Design notebook: a minibinder for a BolA family transcriptional regulator

The target is a BolA family transcriptional regulator from Pseudomonadota.

Target sequence: METSETSETSMVTPEDIKSWITEKLPCDYIELDGDGQHFQAVIVSPAFAGKNTIQQHRLVYDALGTRMHAQIHALSMKTYTPEDWAAR

Starting binder: QNPPVTLNFLLVMDMKGKPEVQPQSGTREQAERAAELLVNLPEVQEILKRNDKPDDAGKEIRDFIRKKYKAKVEWDVDDKGNIWLLIEGFTLQ

In silico complex, binder last:
């Protein structure tokens, strides 16, 4: 069962994190950057409407699931509704 | 003498004061040290002991951290009763 040669998943990239988030969370805009340990996200989603900052961040953590603990060392994020993003 | 480190991190704790952290700046070790310091403060322990509801404890802990550390703190309680504190500008000596 163990295949240690899955090379495309051996190092987490910003693109991996972006894909994992967008698979489960509708995003009007998403930007990921990072160096393999510290990652920075800007995430714009209509799903954030009516939610405080913690609730918005929890939606992102829920989308990432166990990957947030197992594969992502540190994730800083700025979350916006489409309205808040447009007004920035 | 080392300069102070300013940290941004997420702290999640239960009503027994058991912490978990997610670093947003700095290292995991720094965030863990900050969380351990905070949960072991007598003021935080007393808040946890005198409050039965996580909402009440969370609000008091948020206000305490804001006042003592001049840090920005967002907070909420999840459906399991855990207190979430998003802390920005926390200075670790």
């Amino acid at each position: 069962m163990e295949t240690s040669e899955t090379s495309e998943t051996s190092m987490v990239t910003p693109e991996d994190i972006k894909s994992w988030i967008t698979e489960k969370l509708p995003c009007d805009y998403i930007e990921l950057d990072g160096d393999g340990q510290h990652f920075q996200a800007v995430i714009v989603s209509p799903a954030f409407a009516g939610k405080n900052t913690i609730q918005q961040h929890r939606l992102v953590y829920d989308a990432l699931g166990t990957r947030m603990h197992a594969q992502i060392h540190a994730l800083s994020m700025k979350t916006y509704t489409p309205e808040d993003w447009a007004a920035r | 003498q080392n300069p102070p480190v300013t940290l941004n991190f997420l702290l999640v704790m239960d009503m027994k004061g058991k912490p978990e952290v997610q670093p947003q700046s700095g290292t995991r070790e720094q965030a863990e040290r900050a969380a351990e310091l905070l949960v072991n403060l007598p003021e935080v322990q007393e808040i946890l002991k005198r409050n039965d509801k996580p909402d009440d404890a969370g609000k008091e802990i948020r206000d305490f951290i804001r006042k003592k550390y001049k840090a920005k703190v967002e907070w909420d309680v999840d459906d399991k009763g855990n207190i979430w504190l998003l802390i920005e500008g926390f200075t670790l000596q």

Nothing here has been tested at the bench; the structures and the outcomes alike are computed by a structure prediction model.

Step 1 is W75Q, on binder strand 3. In the starting design W75 only grazes target residues N52 and I54. The edit scores above the start and becomes the current lead. Q75 keeps just a light touch on I54, while binder Q24 gains a hydrogen bond to target Y61 and contact with L75, and binder L86 now reaches I54. Binder D76 loses its hydrogen bond to target Q55. A likely reason is that a large greasy ring with so little to cover was poorly used here, and a polar side chain costs less.

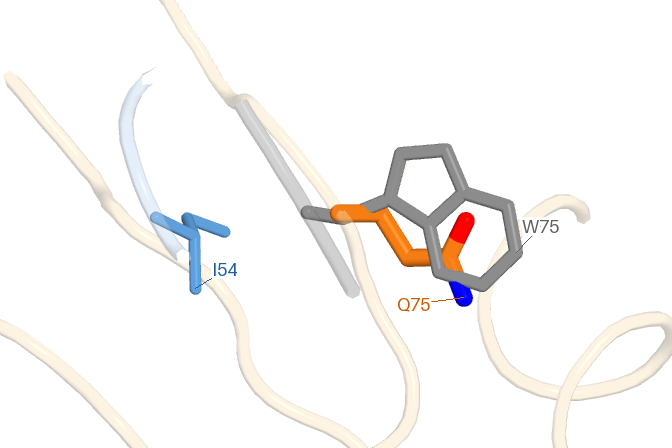
W75Q on the binder, with the old side chain in gray, the new one in orange and target residue I54 in blue. Here and below, any dashes link polar atoms that lie close in one sampled model; the text goes by what most predictions agree on, which may be fewer bonds.

Step 2 is R28K, at the start of binder helix 1. R28 lies lightly against target H69 and H73. The edit scores level with the current lead, which stays as it is. K28 keeps a faint contact with H73, and neighboring P23 settles against target A74. Lysine preserves the positive charge, which may be why so little changes.

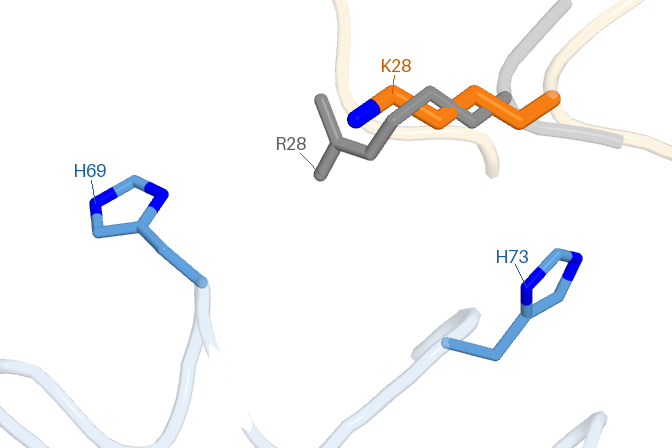
R28K on the binder, beside target residues H69 and H73.

Step 3 joins four edits, Q22R/P23S/W84K/L86I. Q22 rests on target Y61 and M68 and hydrogen-bonds to H69; P23 lightly meets H73, A74 and L75; W84 covers I54, R58 and Y61; L86 sits against I54. The combination scores far below the current lead and is dropped. The model no longer finds a placement it trusts, so there are no new contacts to read. One plausible liability is W84K, which swaps a broad ring for a positive charge beside target R58, but the four edits cannot be separated.

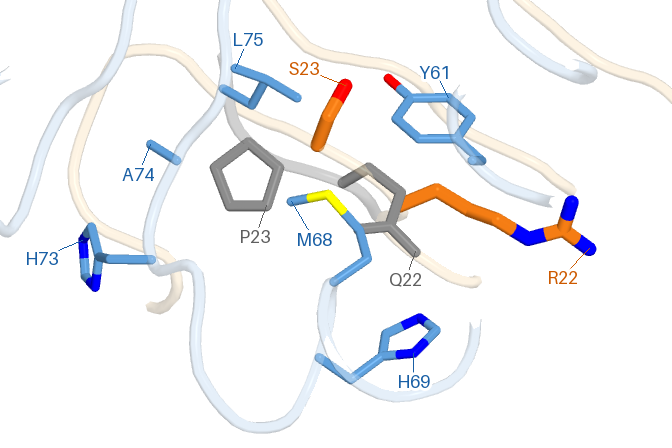
Q22R and P23S, laid onto the earlier design's pose, near target residues Y61, M68, H69, H73, A74 and L75.

Step 4 is L10V/L86I, two changes among aliphatic side chains. L10 on strand 1 contacts target Y61, and L86 on strand 4 contacts I54. The pair scores below the current lead, which is kept. V10 only skims Y61, though I86 spreads over T53, I54 and H57. Binder Q24 loses its hydrogen bond to Y61, and D76 its salt bridge with R58. Valine's shorter side chain may reach Y61 less well, but neither edit is tested alone.

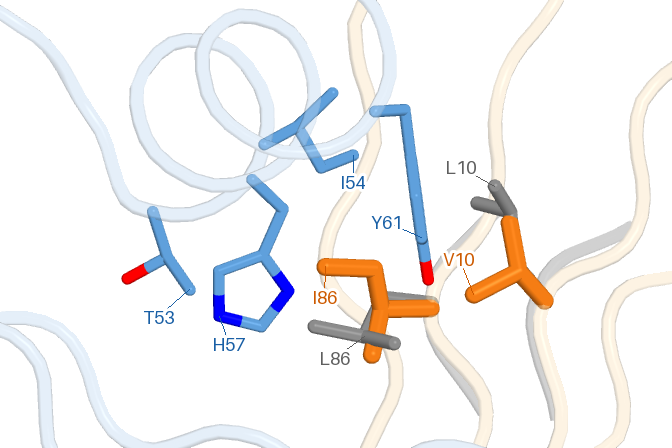
L10V and L86I on the binder, with target residues T53, I54, H57 and Y61.

Step 5 is K16T/Q24F/G26D/W84Y. K16 has no steady partner on the target. Q24 hydrogen-bonds to Y61 and lies on L75 and S76, the backbone of G26 hydrogen-bonds to H38, and W84 covers I54, R58 and Y61. The set scores far below the current lead and is not carried forward. The predicted placement dissolves. Phenylalanine cannot replace the side-chain hydrogen bond of Q24, which may contribute, but the blame cannot be assigned.

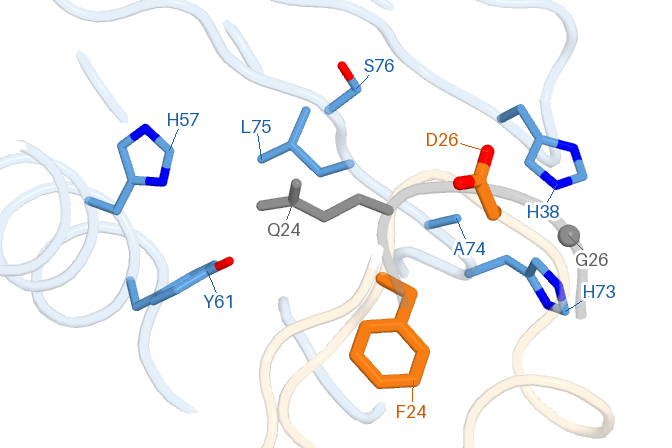
Q24F and G26D, laid onto the earlier design's pose, near target residues H38, H57, Y61, H73, A74, L75 and S76.

Step 6 is P23F/Q75L/D76S/W84D. P23 lightly meets target H73, A74 and L75, and Q75 grazes I54. D76 sits on I54 and forms a salt bridge with R58, while W84 covers I54, R58 and Y61. This too scores far below the current lead, which stands. Again no trustworthy placement emerges. Serine at 76 gives up the negative charge facing R58, a likely cost among several possible ones.

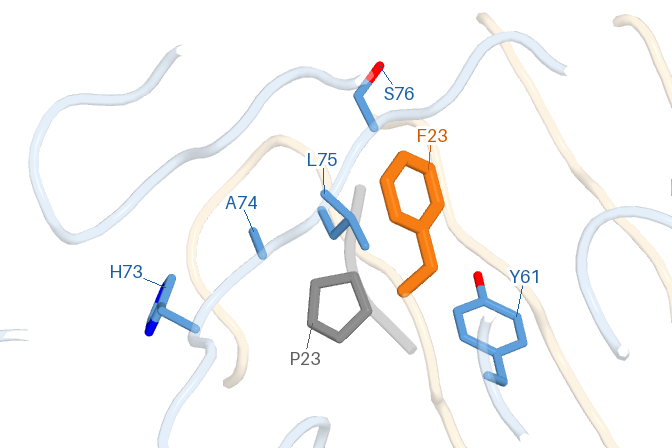
P23F, laid onto the earlier design's pose, near target residues Y61, H73, A74, L75 and S76.

Step 7 is M15K/Q22Y/G26P/W84Y. M15 has no steady target contact. Q22 lies on Y61 and M68 with a hydrogen bond to H69, the backbone of G26 bonds to H38, and W84 covers I54, R58 and Y61. The combination scores far above the current lead and replaces it. Y22 still rests on Y61 and M68, the backbone of P26 keeps the bond to H38, and Y84 holds I54 and R58. K15 remains without a partner. Elsewhere, binder L10 reaches I54, P23 rests on A74 and Q24 gains a hydrogen bond to H57, though D76 loses its salt bridge with R58. An aromatic ring at 22 may suit the mixed surface of Y61 and M68 better than an amide does, but the gain belongs to the set.

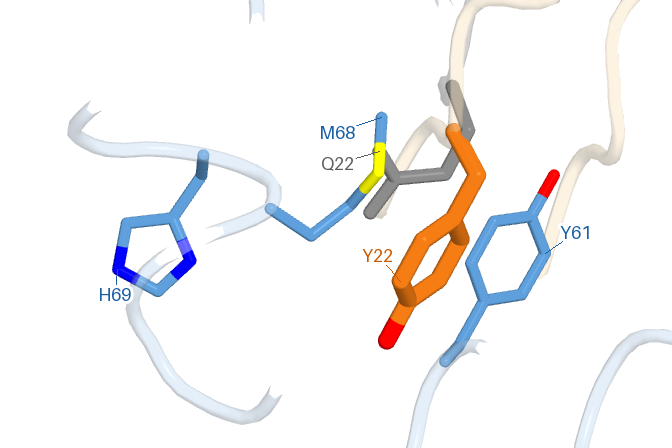
Q22Y on the binder, with target residues Y61, M68 and H69.

Step 8 is P23V/Q24M/P26D/R28D. In the new lead, P23 rests on A74 and shares a backbone-to-backbone hydrogen bond with L75. Q24 hydrogen-bonds to H57 and Y61, lies on L75 and S76, and pairs with S76 through the backbone. The backbone of P26 bonds to H38. R28 rests on H69 and H73, its side chain hydrogen-bonds to the backbone of M68 and I72, and its own backbone bonds to H73. The four edits score far below the current lead and are dropped. The model loses confidence in the placement. Aspartate at 28 reverses the charge of a well-used arginine, a plausible part of the loss.

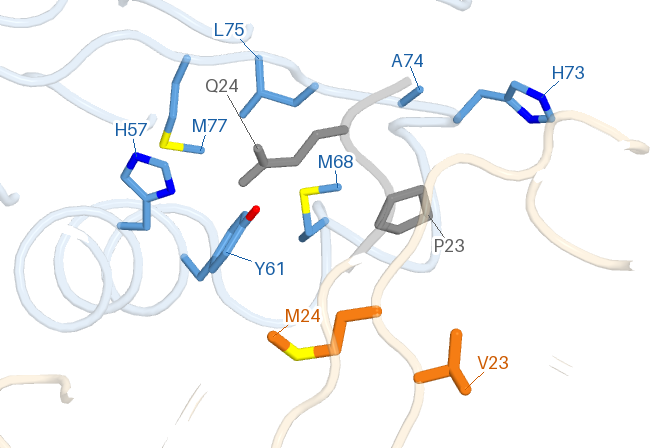
P23V and Q24M, laid onto the earlier design's pose, near target residues H57, Y61, M68, H73, A74, L75 and M77.

Step 9 is L10V/P26T. L10 contacts target I54 and Y61, and the backbone of P26 bonds to H38. The pair scores below the current lead, which is kept. V10 still meets I54 and Y61, but T26 has only light contact with H38 and A74, without the backbone bond. Binder E74 gains contact with I54 and hydrogen bonds to the backbone of T53 and I54. Against that, Q24 loses its backbone pairing with S76, T27 its contact with H73, and R28 its bond to the backbone of I72. Threonine lacks proline's rigidity, which may loosen this loop.

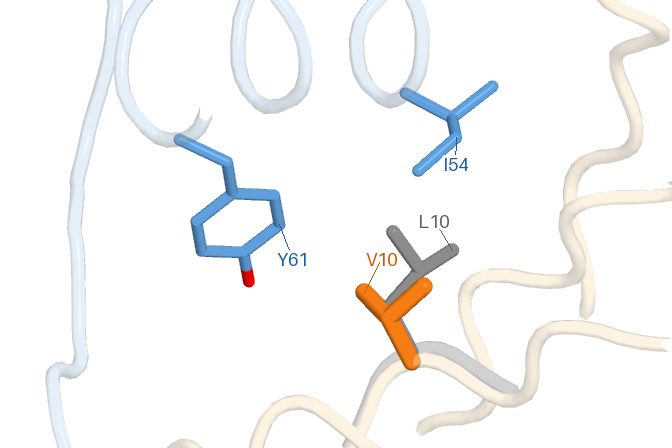
L10V on the binder, with target residues I54 and Y61.

Step 10 returns to R28K, now that R28 is held by M68, H69, I72 and H73 as described in step 8. It scores about level with the current lead, and R28 stays. K28 hydrogen-bonds to the backbone of H69 and rests on H73. The contacts are fewer, but the positive charge remains, which may be what matters most.

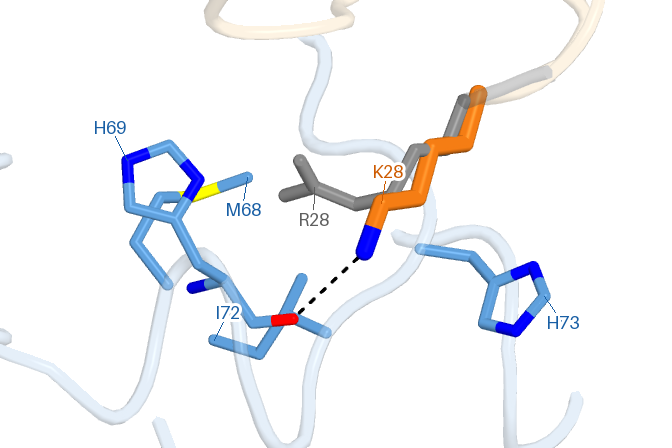
R28K on the binder, with target residues M68, H69, I72 and H73.

Step 11 is P23A alone. P23 rests on target A74 and pairs with L75 through the backbone. The edit scores below the current lead and is set aside. A23 keeps both contacts, so they do not explain the drop; the loss of proline's rigidity is one possibility.

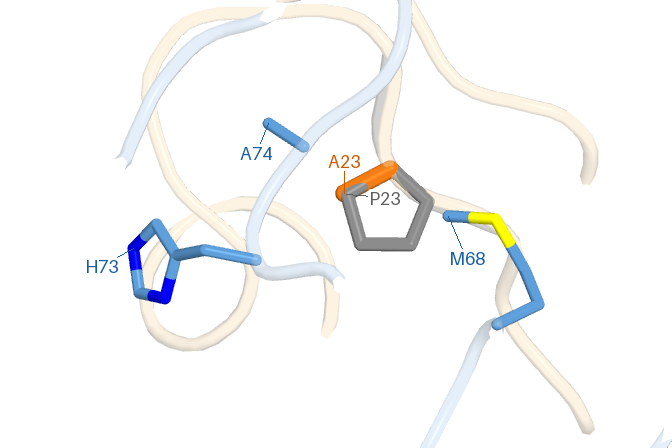
P23A on the binder, with target residues M68, H73 and A74.

Step 12 is P23S/R28E/D76S/L86G. P23 and R28 make the contacts given in step 8, D76 hydrogen-bonds to N52 and Q55 and sits on I54, and L86 covers T53 and I54. The set scores far below the current lead, which remains. No reliable placement is predicted. Glutamate at 28 reverses a charge and glycine at 86 removes a greasy side chain; either could hurt, and the step cannot say which does.

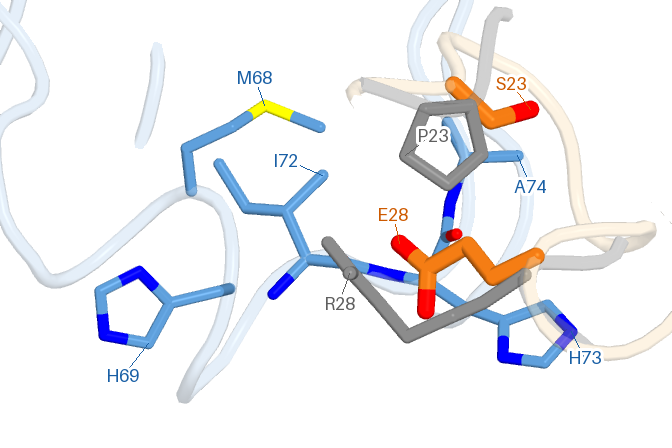
P23S and R28E, laid onto the earlier design's pose, near target residues M68, H69, I72, H73 and A74.

Step 13 is V12R/T27S. V12 on strand 1 has no steady target contact, and T27 in the loop rests on H73. The pair scores above the current lead and takes its place. R12 still has no partner on the target, and S27 rests on H73 as before. The contacts do not explain the gain.

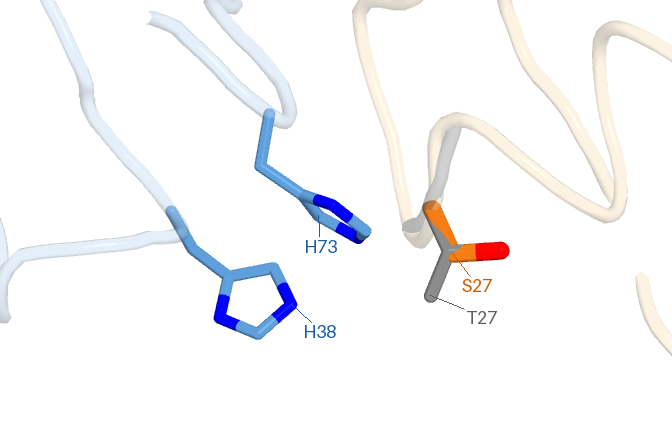
T27S on the binder, with target residues H38 and H73.

Step 14 is E20Y/V21N, on strand 2. E20 rests on target H69 and hydrogen-bonds to it, while V21 touches H69 lightly. The pair scores far below the current lead and is rejected. Y20 only brushes H69, N21 has no steady contact, and neighboring Y22 also loses H69. Tyrosine lacks glutamate's negative charge, which may suit a histidine, though V21N could share the blame.

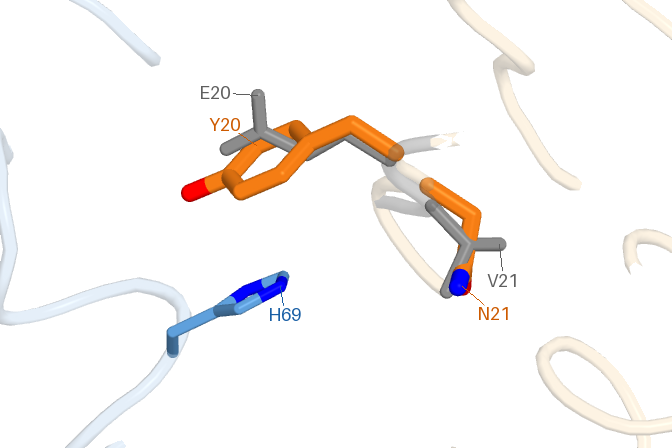
E20Y and V21N on the binder, with target residue H69.

Step 15 is P23V alone, replacing the proline that rests on A74 and pairs with L75. It scores below the current lead, so P23 stays. V23 keeps both contacts, and the backbone of V21 gains a bond to H69, but S27 loses H73 and D76 loses its hydrogen bond to N52. Valine is greasy enough for A74 but lacks proline's rigid ring, a possible reason for the drop.

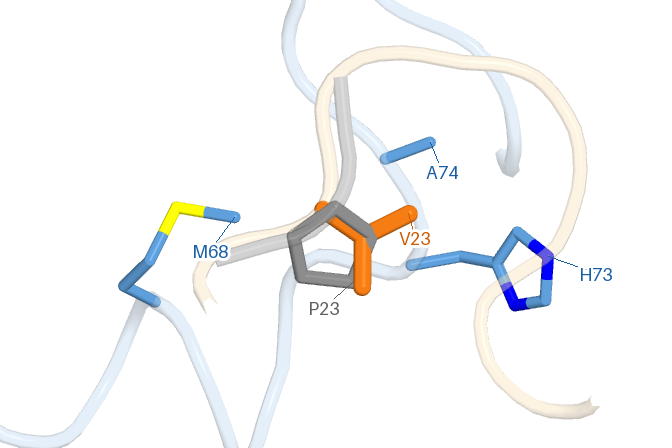
P23V on the binder, with target residues M68, H73 and A74.

Step 16 is E20S/Y22L/S27N/R28V. E20 holds H69, Y22 rests on Y61 and H69, S27 rests on H73, and R28 keeps the contacts given in step 8. The set scores far below the current lead and is not adopted. S20 and N27 have no steady partners, L22 keeps only Y61, and V28 merely grazes A74. Binder Q24 also loses L75 and its backbone pairing with S76, and P26 its bond to H38. Removing both charged side chains, at 20 and 28, probably weakens the hold on the histidine-rich edge, but the edits are not separated.

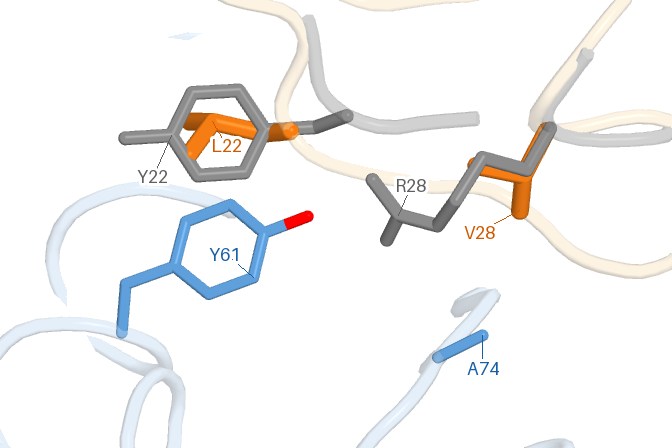
Y22L and R28V, with the old binder laid onto the new pose, near target residues Y61 and A74.

The best design overall is the lead from step 13, carrying W75Q, M15K/Q22Y/G26P/W84Y and V12R/T27S. It scores far above the start, with a confidently predicted interface.

Final binder: QNPPVTLNFLLRMDKKGKPEVYPQSPSREQAERAAELLVNLPEVQEILKRNDKPDDAGKEIRDFIRKKYKAKVEQDVDDKGNIYLLIEGFTLQ

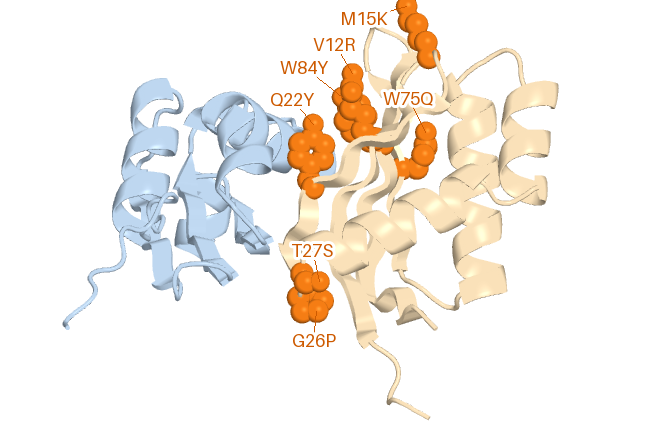
The whole final complex, target in pale blue and binder in pale orange, with the side chains that differ from the start shown as orange spheres.

What the predictions favor is a binder that matches two kinds of surface. Around target I54, R58 and Y61, they favor greasy or aromatic cover: leucine at 10 and 86, and tyrosine at 84. Valine at 10 and isoleucine at 86 appear only in lower-scoring combinations, so the preference for leucine is tentative. Acids belong nearby: D76 hydrogen-bonds to N52 and Q55, and D78 forms a salt bridge with R58. Serine at 76 appears only in sets that fail badly.

Along target H69 to S76, the predictions favor glutamate at 20, tyrosine at 22, glutamine at 24 and a positive charge at 28. Arginine and lysine score about level at 28, while acids or valine there occur only in sets that score far lower. Proline at 23 has the clearest support, since alanine and valine each score lower on their own. At 26, glycine and proline both allow the backbone bond to H38; threonine loses it. The designs to avoid, on this evidence, are those that strip charge from 20 or 28, or put charge in place of the ring at 84, though those warnings come from combined edits.